The target is a bacterial NTF2 domain-containing protein.

Target sequence: MIDFDSAKAACEAYVRCLTESDLEALLDLFADDAAIEDPVGTDWREGKEVLRAFYAEACQGVAKAELTGNPRVAGNEVAFPFNVTAGAPGQQVVINIIDIFKFNEDGKIATMRAFWGPNNMAS

Starting minibinder sequence: MYTKKEVKRIQHLLRFLFGLGKDGYNPDVALALLRLQRSAFKKEPGNETAREAVAEIEEMIEKLEAQ

A model of the two together, with the target as the first chain:
């Protein structure tokens, strides 16, 4: 299963790559056939090229992403709280998010679910 | 005055909210923010990047209003 240090490193890399707009490093965290549900309740996005399109847009809108608490690891999954600050001064949103990553046997993210909604957005 | 980087970052936020709104996920929030930003960018008629962004924002507003 995934150990805590490896799972925490993936969480840290995820928020760092969003902040730095490092799309290739961000995509390297994911398995080739990974899927995401972001936010939970919307259609799953499947496959690396679909994820590339999604995260290319996200990276360009994000000003900062940062962890807001310790990751919680169980089995092959991690749940972690983080904030995204998106936009720029004059129109900026902070979104309070909990992501869950499920890792495959290679330590890559196989699925990601992002828990957030309108009540988690502040401008 | 908005910089090119600020305009670009705001556009990407608005596109993300627009996509969620098209899927039925809280379209009223997307519309409110789109309308607010359209007004702000129109206050800078000499800002070419902001003017181009207004055209995109208007298209997004029309599409959300039509659903």
């Amino acid at each position: 299963m995934i150990d805590f240090d490896s799972a925490k490193a993936a969480c840290e890399a995820y928020v760092r790559c969003l902040t730095e707009s490092d799309l290739e490093a961000l995509l390297d965290l994911f398995a080739d056939d990974a899927a995401i549900e972001d936010p939970v309740g919307t259609d799953w996005r499947e496959g690396k090229e679909v994820l590339r399109a999604f995260y290319a847009e996200a990276c360009q809108g994000v000003a900062k992403a940062e962890l807001t608490g310790n990751p919680r690891v169980a089995g092959n999954e991690v749940a972690f709280p983080f904030n995204v600050t998106a936009g720029a001064p004059g129109q900026q949103v902070v979104i309070n998010i909990i992501d869950i990553f499920k890792f495959n046997e290679d330590g890559k993210i196989a699925t990601m679910r992002a828990f957030w909604g309108p009540n988690n957005m502040a401008s | 005055m908005y910089t090119k980087k600020e305009v670009k970052r705001i556009q990407h936020l608005l596109r993300f909210l627009f996509g969620l709104g098209k899927d039925g996920y809280n379209p009223d929030v997307a519309l409110a923010l789109l309308r607010l930003q359209r007004s702000a960018f129109k206050k800078e008629p000499g800002n070419e990047t902001a003017r181009e962004a207004v055209a995109e924002i208007e298209e997004m507003i029309e599409k959300l209003e039509a659903q």

All structures and binding outcomes here are model predictions, so experiments might show something different.

## Round 1: p.Arg15Ser

Problem: Is p.Arg15Ser predicted to make the binder less effective at binding the target?

Solution: Yes, less effective, so the starting design remains the incumbent. A long, positive side chain in the binder's first helix becomes short and polar. Neither version can be placed reliably on the target, so contacts offer no explanation.

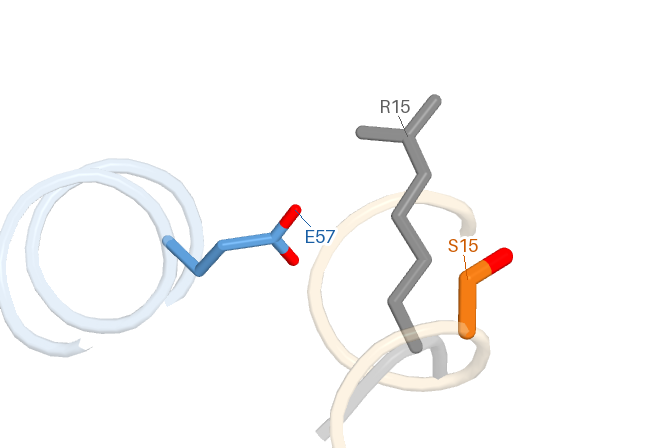
The p.Arg15Ser substitution near target Glu57, with the old side chain in gray, the new one in orange and the target residue in blue. Dashes in these pictures mark polar contacts in a single prediction; some don't hold up in repeat predictions, and the text doesn't count them.

## Round 2: p.Leu33Val

Problem: Is the p.Leu33Val variant predicted to improve on the incumbent?

Solution: No, it is a step backward. Valine is shorter than leucine and less suited to helices, which may matter in the binder's second helix. Both binding modes are too uncertain to confirm this.

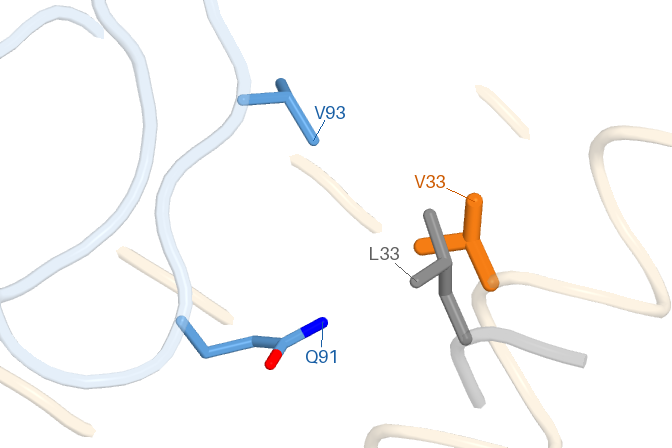
The p.Leu33Val substitution, with target Gln91 and Val93.

## Round 3: p.Arg9Tyr

Problem: Is the p.Arg9Tyr variant expected to bind worse than the incumbent?

Solution: Yes, it ranks worse. An aromatic ring replaces a flexible, charged side chain in the binder's first helix. With no dependable model of either complex, the cause remains open.

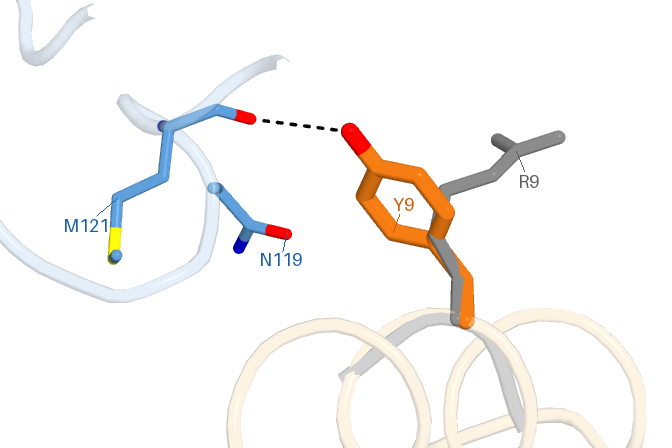
The p.Arg9Tyr substitution, with target Asn119 and Met121 and the old binder overlaid on the new pose.

## Round 4: p.Asn26Phe

Problem: How does p.Asn26Phe affect predicted recognition of the target?

Solution: Recognition improves, and the variant becomes the incumbent. The binder, previously hard to place, now sets its loop residue Phe26 against target Trp116 and Pro118. Tryptophan and proline both offer nonpolar ring faces, which probably suit phenylalanine better than a small, polar amide.

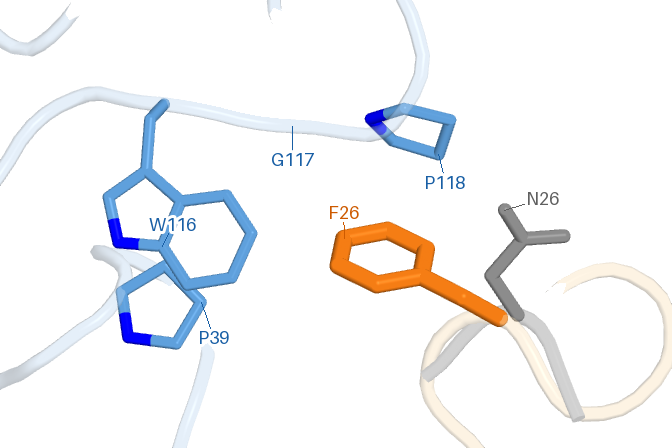
The p.Asn26Phe substitution, with target Pro39, Trp116 and Pro118.

## Round 5: p.Leu13Phe

Problem: Which tag fits the prediction for p.Leu13Phe: better, worse or tie?

Solution: Better, and it is carried forward. In the binder's first helix, Leu13 touches target Ala86, Gly87 and Val93, while Phe13 keeps Ala86 and Val93. Binder Arg15 gains contact with target Glu57, and binder Ile10 leaves target Gln91. The broader ring may cover this nonpolar patch more fully.

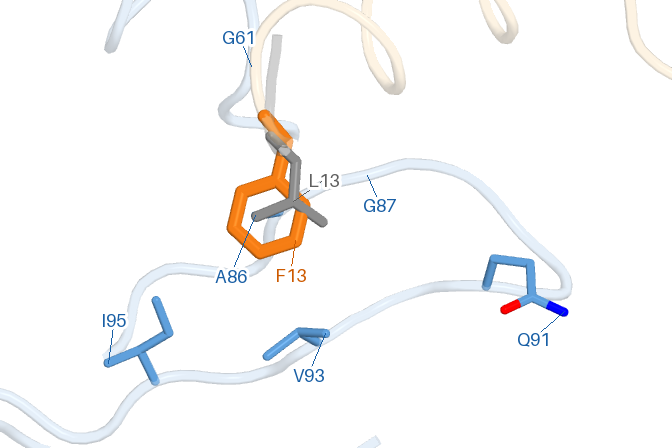
The p.Leu13Phe substitution, with target Ala86, Gly87 and Val93.

## Round 6: p.Ile10Val

Problem: Does p.Ile10Val render the binder less effective in the model?

Solution: No, more effective, and it joins the incumbent. Either residue in the first helix rests on target Gly87 and Ala88. Binder Tyr2 now meets target Ala88 and Pro89, hydrogen bonding to the latter's backbone. Binder Glu6, Arg9 and Phe13 lose contact with target Ala88, Gly87 and Val93, respectively. The smaller valine may let the binder settle differently against this loop.

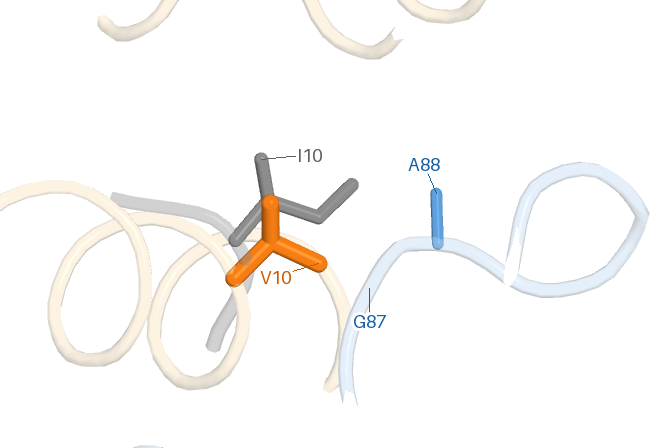
The p.Ile10Val substitution, with target Gly87 and Ala88.

## Round 7: p.His12Gln

Problem: Would you expect p.His12Gln to be an improvement on the incumbent?

Solution: No, it is a predicted step backward. His12, in the binder's first helix, hydrogen bonds to Glu57 and Gln60 on a target helix. Glutamine still touches Gln60 but forms neither bond, which probably accounts for the decline.

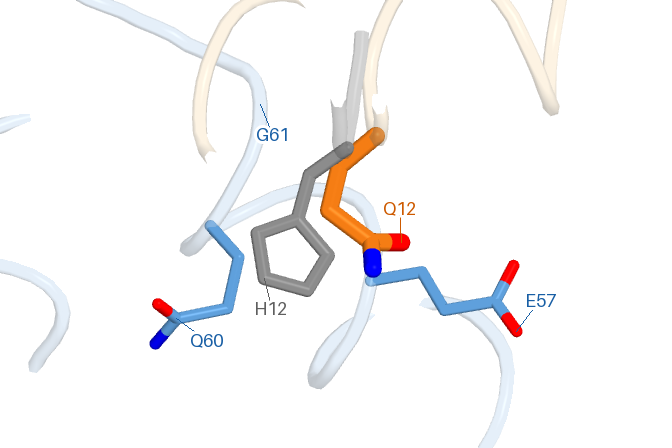
The p.His12Gln substitution, with target Glu57, Gln60 and Gly61.

## Round 8: p.Glu6Ala

Problem: Is modelled binding worse for p.Glu6Ala than for the incumbent?

Solution: Yes, it is worse. Glu6, in the binder's first helix, lies against target Pro89, whereas alanine only grazes Ala88 and Pro89. Binder Phe13 also loses the contact it has with target Gly87 in the incumbent. Glutamate's reach, its charge or both may matter.

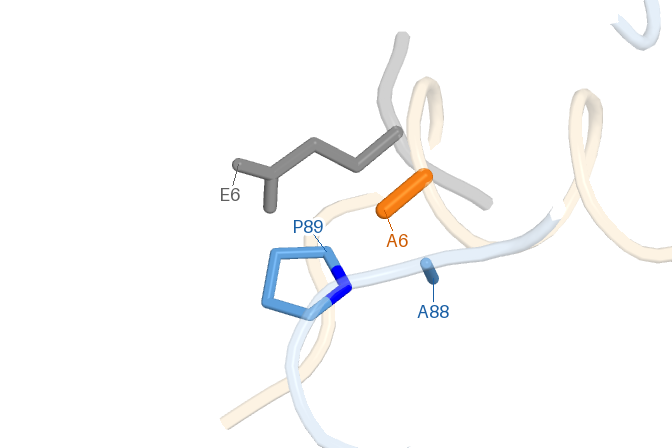
The p.Glu6Ala substitution, with target Ala88 and Pro89.

## Round 9: p.Phe13Gln

Problem: What does p.Phe13Gln do to computed recognition of the target?

Solution: Recognition suffers greatly. The incumbent's Phe13 covers target Gly61, Ala86 and Gly87. Glutamine touches Gly61 and Ala86 and hydrogen bonds to the backbones of Gly61 and Gly87. However, binder Gln37 loses its contact with target Gly87 and its bond to the Gln91 backbone, and binder Phe41 leaves target Ala88. The new hydrogen bonds apparently cannot replace a large hydrophobic surface.

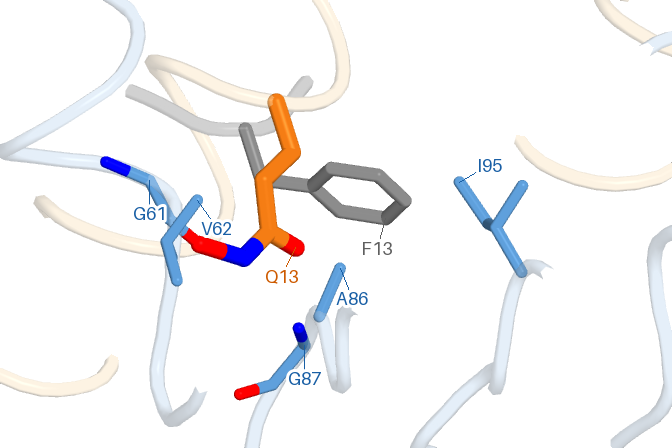
The p.Phe13Gln substitution, with target Gly61, Ala86 and Gly87.

## Round 10: p.Glu6Leu

Problem: Should the predicted result of p.Glu6Leu be tagged better, worse or tie?

Solution: Worse. Leucine keeps glutamate's contact with target Pro89 and adds Ala88, while binder Phe41 loses Ala88. Since alanine also ranks worse, this position may prefer a charged or polar residue, although the contacts do not show why.

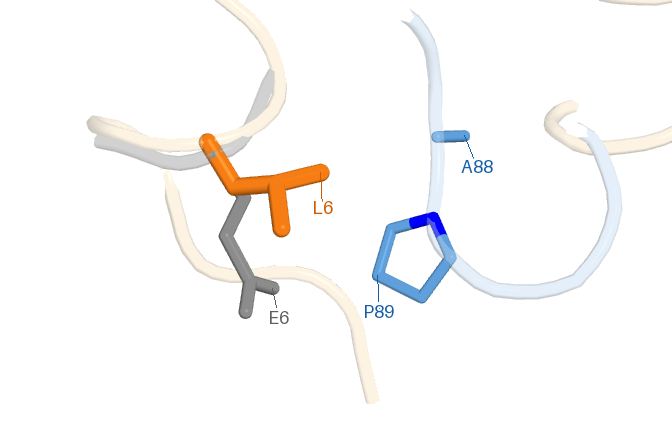
The p.Glu6Leu substitution, with target Ala88 and Pro89.

## Round 11: p.His12Ser

Problem: Is p.His12Ser expected to leave the binder less effective?

Solution: No, about equally effective, and the incumbent keeps His12. Serine touches target Glu57 and Gln60, retaining the hydrogen bond to Glu57 but not to Gln60. Glutamine loses both bonds and ranks worse, which suggests that bonding to Glu57 matters more than side-chain size.

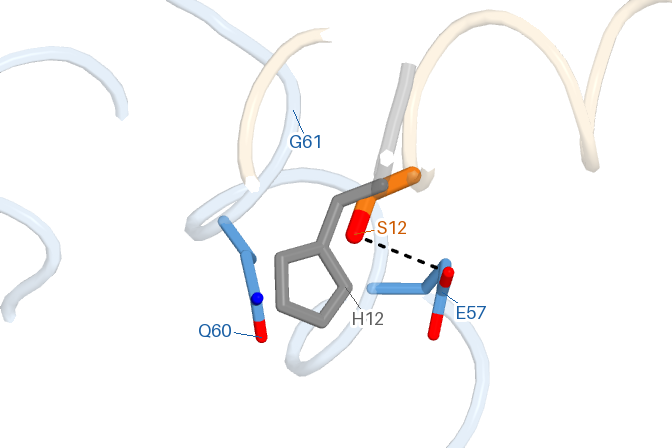
The p.His12Ser substitution, with target Glu57, Gln60 and Gly61.

## Round 12: p.Phe13Asp

Problem: Does the model rate p.Phe13Asp as an improvement on the incumbent?

Solution: No, it is a large step backward. With aspartate replacing the ring that covers target Gly61, Ala86 and Gly87, the binder has no reliable placement. Burying a charge there is probably costly, consistent with the poor result for polar glutamine.

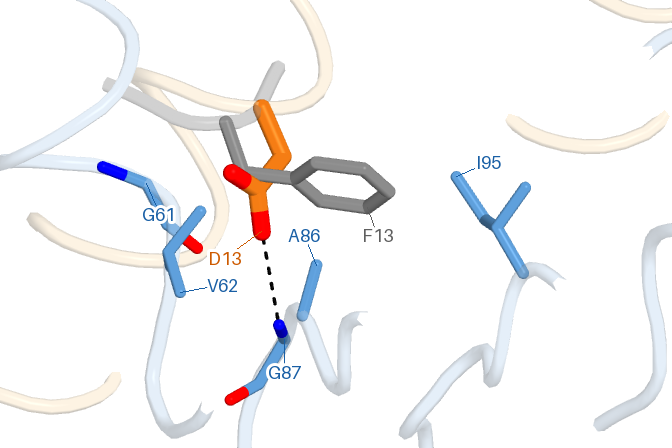
The p.Phe13Asp substitution, with target Gly61, Ala86 and Gly87.

## Round 13: p.Phe41Tyr

Problem: Is the p.Phe41Tyr variant predicted to bind worse than the incumbent?

Solution: Yes, it is worse. Phe41, in the binder's second helix, touches target Ala88, but tyrosine finds no lasting contact. Binder Tyr2 loses its hold on target Pro89, binder Phe13 trades target Gly61 for Val93, and binder Glu6 gains target Ala88. The added hydroxyl may disturb the fit around this target loop.

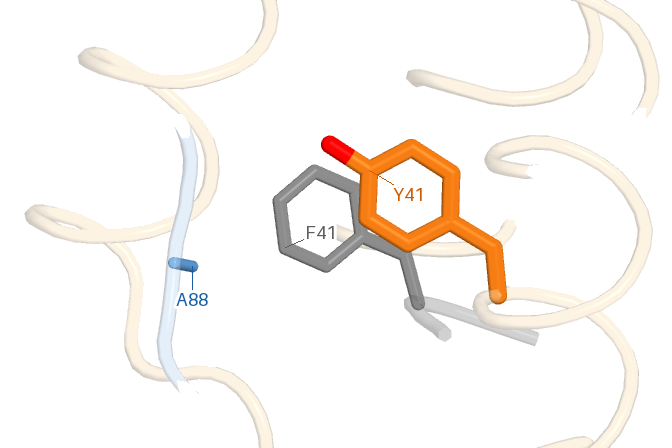
The p.Phe41Tyr substitution, with target Ala88.

## Round 14: p.Phe26Tyr

Problem: How does modelled recognition of the target respond to p.Phe26Tyr?

Solution: Recognition looks essentially the same, so Phe26 stays. In the incumbent, this loop residue meets target Pro39, Trp116, Gly117 and Pro118, while tyrosine keeps only Pro118. An aromatic ring against that proline may supply most of the benefit.

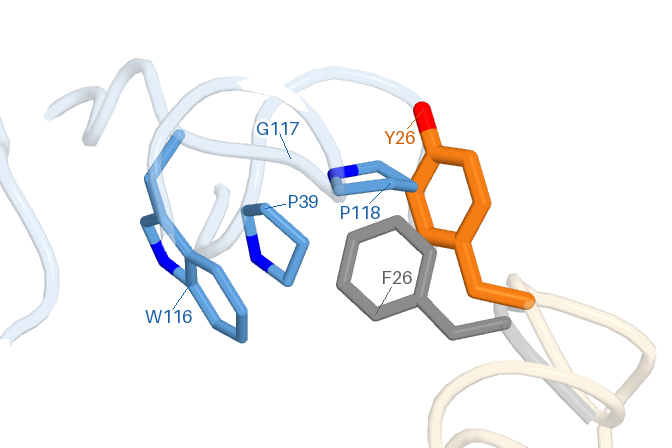
The p.Phe26Tyr substitution, with target Pro39, Trp116 and Pro118.

## Round 15: p.Ala40Tyr

Problem: Is the computed verdict on p.Ala40Tyr better, worse or tie?

Solution: Worse. Both residues touch target Gln91 from the binder's second helix. Elsewhere, binder Tyr2 loses its bond to the target Pro89 backbone, binder Arg9 leaves target Val62, and binder Phe13 exchanges target Gly61 for Val93. The extra bulk may nudge the binder out of position.

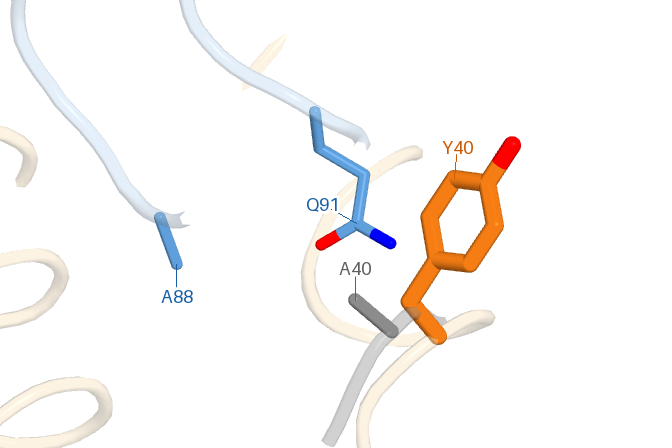
The p.Ala40Tyr substitution, with target Ala88 and Gln91.

## Round 16: p.Tyr2Ile

Problem: Does p.Tyr2Ile make predicted binding less effective?

Solution: No, it is about as effective, and Tyr2 is retained. In the binder's opening loop, isoleucine still touches target Pro89 but lacks tyrosine's bond to its backbone. Both this position and binder Phe41 lose target Ala88, so these interactions appear dispensable here.

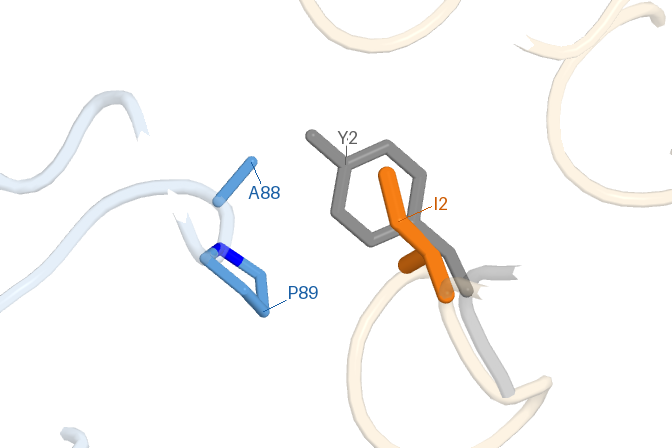
The p.Tyr2Ile substitution, with target Ala88 and Pro89.

## Round 17: p.Arg9Gln

Problem: Is p.Arg9Gln a predicted improvement on the incumbent?

Solution: No, it is roughly equal, and the incumbent stands. Binder Arg9 lies along target Gly61, Val62 and Ala63. Glutamine touches Gly61 and Ala63 and hydrogen bonds to the Val62 backbone, suggesting that a flexible polar side chain can serve without a positive charge.

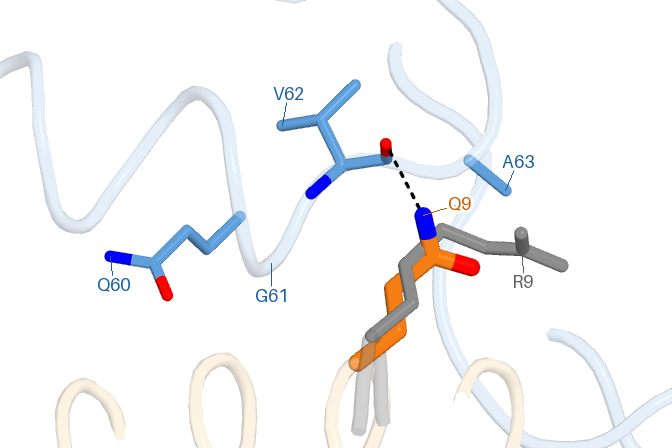
The p.Arg9Gln substitution, with target Gly61, Val62 and Ala63.

## Round 18: p.Val29Thr

Problem: Is the p.Val29Thr variant computed to bind worse than the incumbent?

Solution: No, it is better, and it is kept. Both residues contact target Pro118 from the binder's second helix. Threonine has a similar shape, with a hydroxyl replacing a methyl group. That might suit a partly exposed site, but the unchanged contact does not explain the gain.

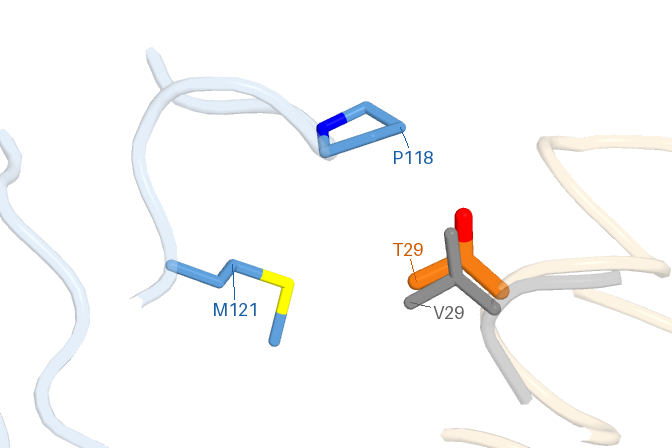
The p.Val29Thr substitution, with target Pro118 and Met121.

## The resulting design

The best design carries p.Ile10Val, p.Leu13Phe, p.Asn26Phe and p.Val29Thr. It ranks far above the start, and its interface is predicted with confidence.

Final sequence: MYTKKEVKRVQHFLRFLFGLGKDGYFPDTALALLRLQRSAFKKEPGNETAREAVAEIEEMIEKLEAQ

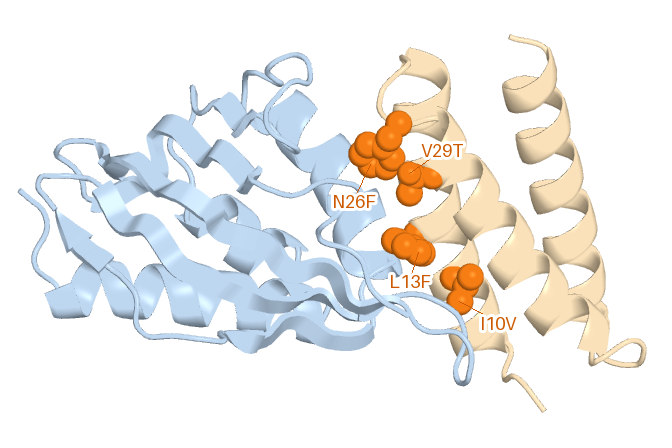
The whole final complex, with the target in pale blue, the binder in pale orange and side chains that differ from the start as orange spheres.

## What the predictions favor

The predictions favor aromatic anchors at binder positions 13 and 26. Phe13 covers target Gly61, Ala86 and Gly87, outranking leucine and far outranking glutamine or aspartate. Phe26 meets target Trp116 and Pro118, and tyrosine serves about as well.

Around these anchors, binder position 12 appears to need a hydrogen bond to target Glu57, from histidine or serine. Position 9 accepts arginine or glutamine, and position 29 prefers threonine to valine. Along the target loop from Gly87 to Gln91, the favored binder residues are Glu6, Val10, Ala40 and Phe41, with tyrosine or isoleucine at position 2.

Binder Phe16 and Leu20 add nonpolar contact with target Trp116, as binder Leu33 does with target Val93 and Met121, while binder Tyr25 and Gln37 hydrogen bond to the target backbone. Of these, only position 33 is varied.

The predictions argue most strongly against a polar or charged residue at binder position 13. They also disfavor alanine or leucine at 6, glutamine at 12, and tyrosine at 40 or 41. Tyrosine at 9, serine at 15 and valine at 33 rank worse too, though they are tested only in the starting design, whose placement is uncertain.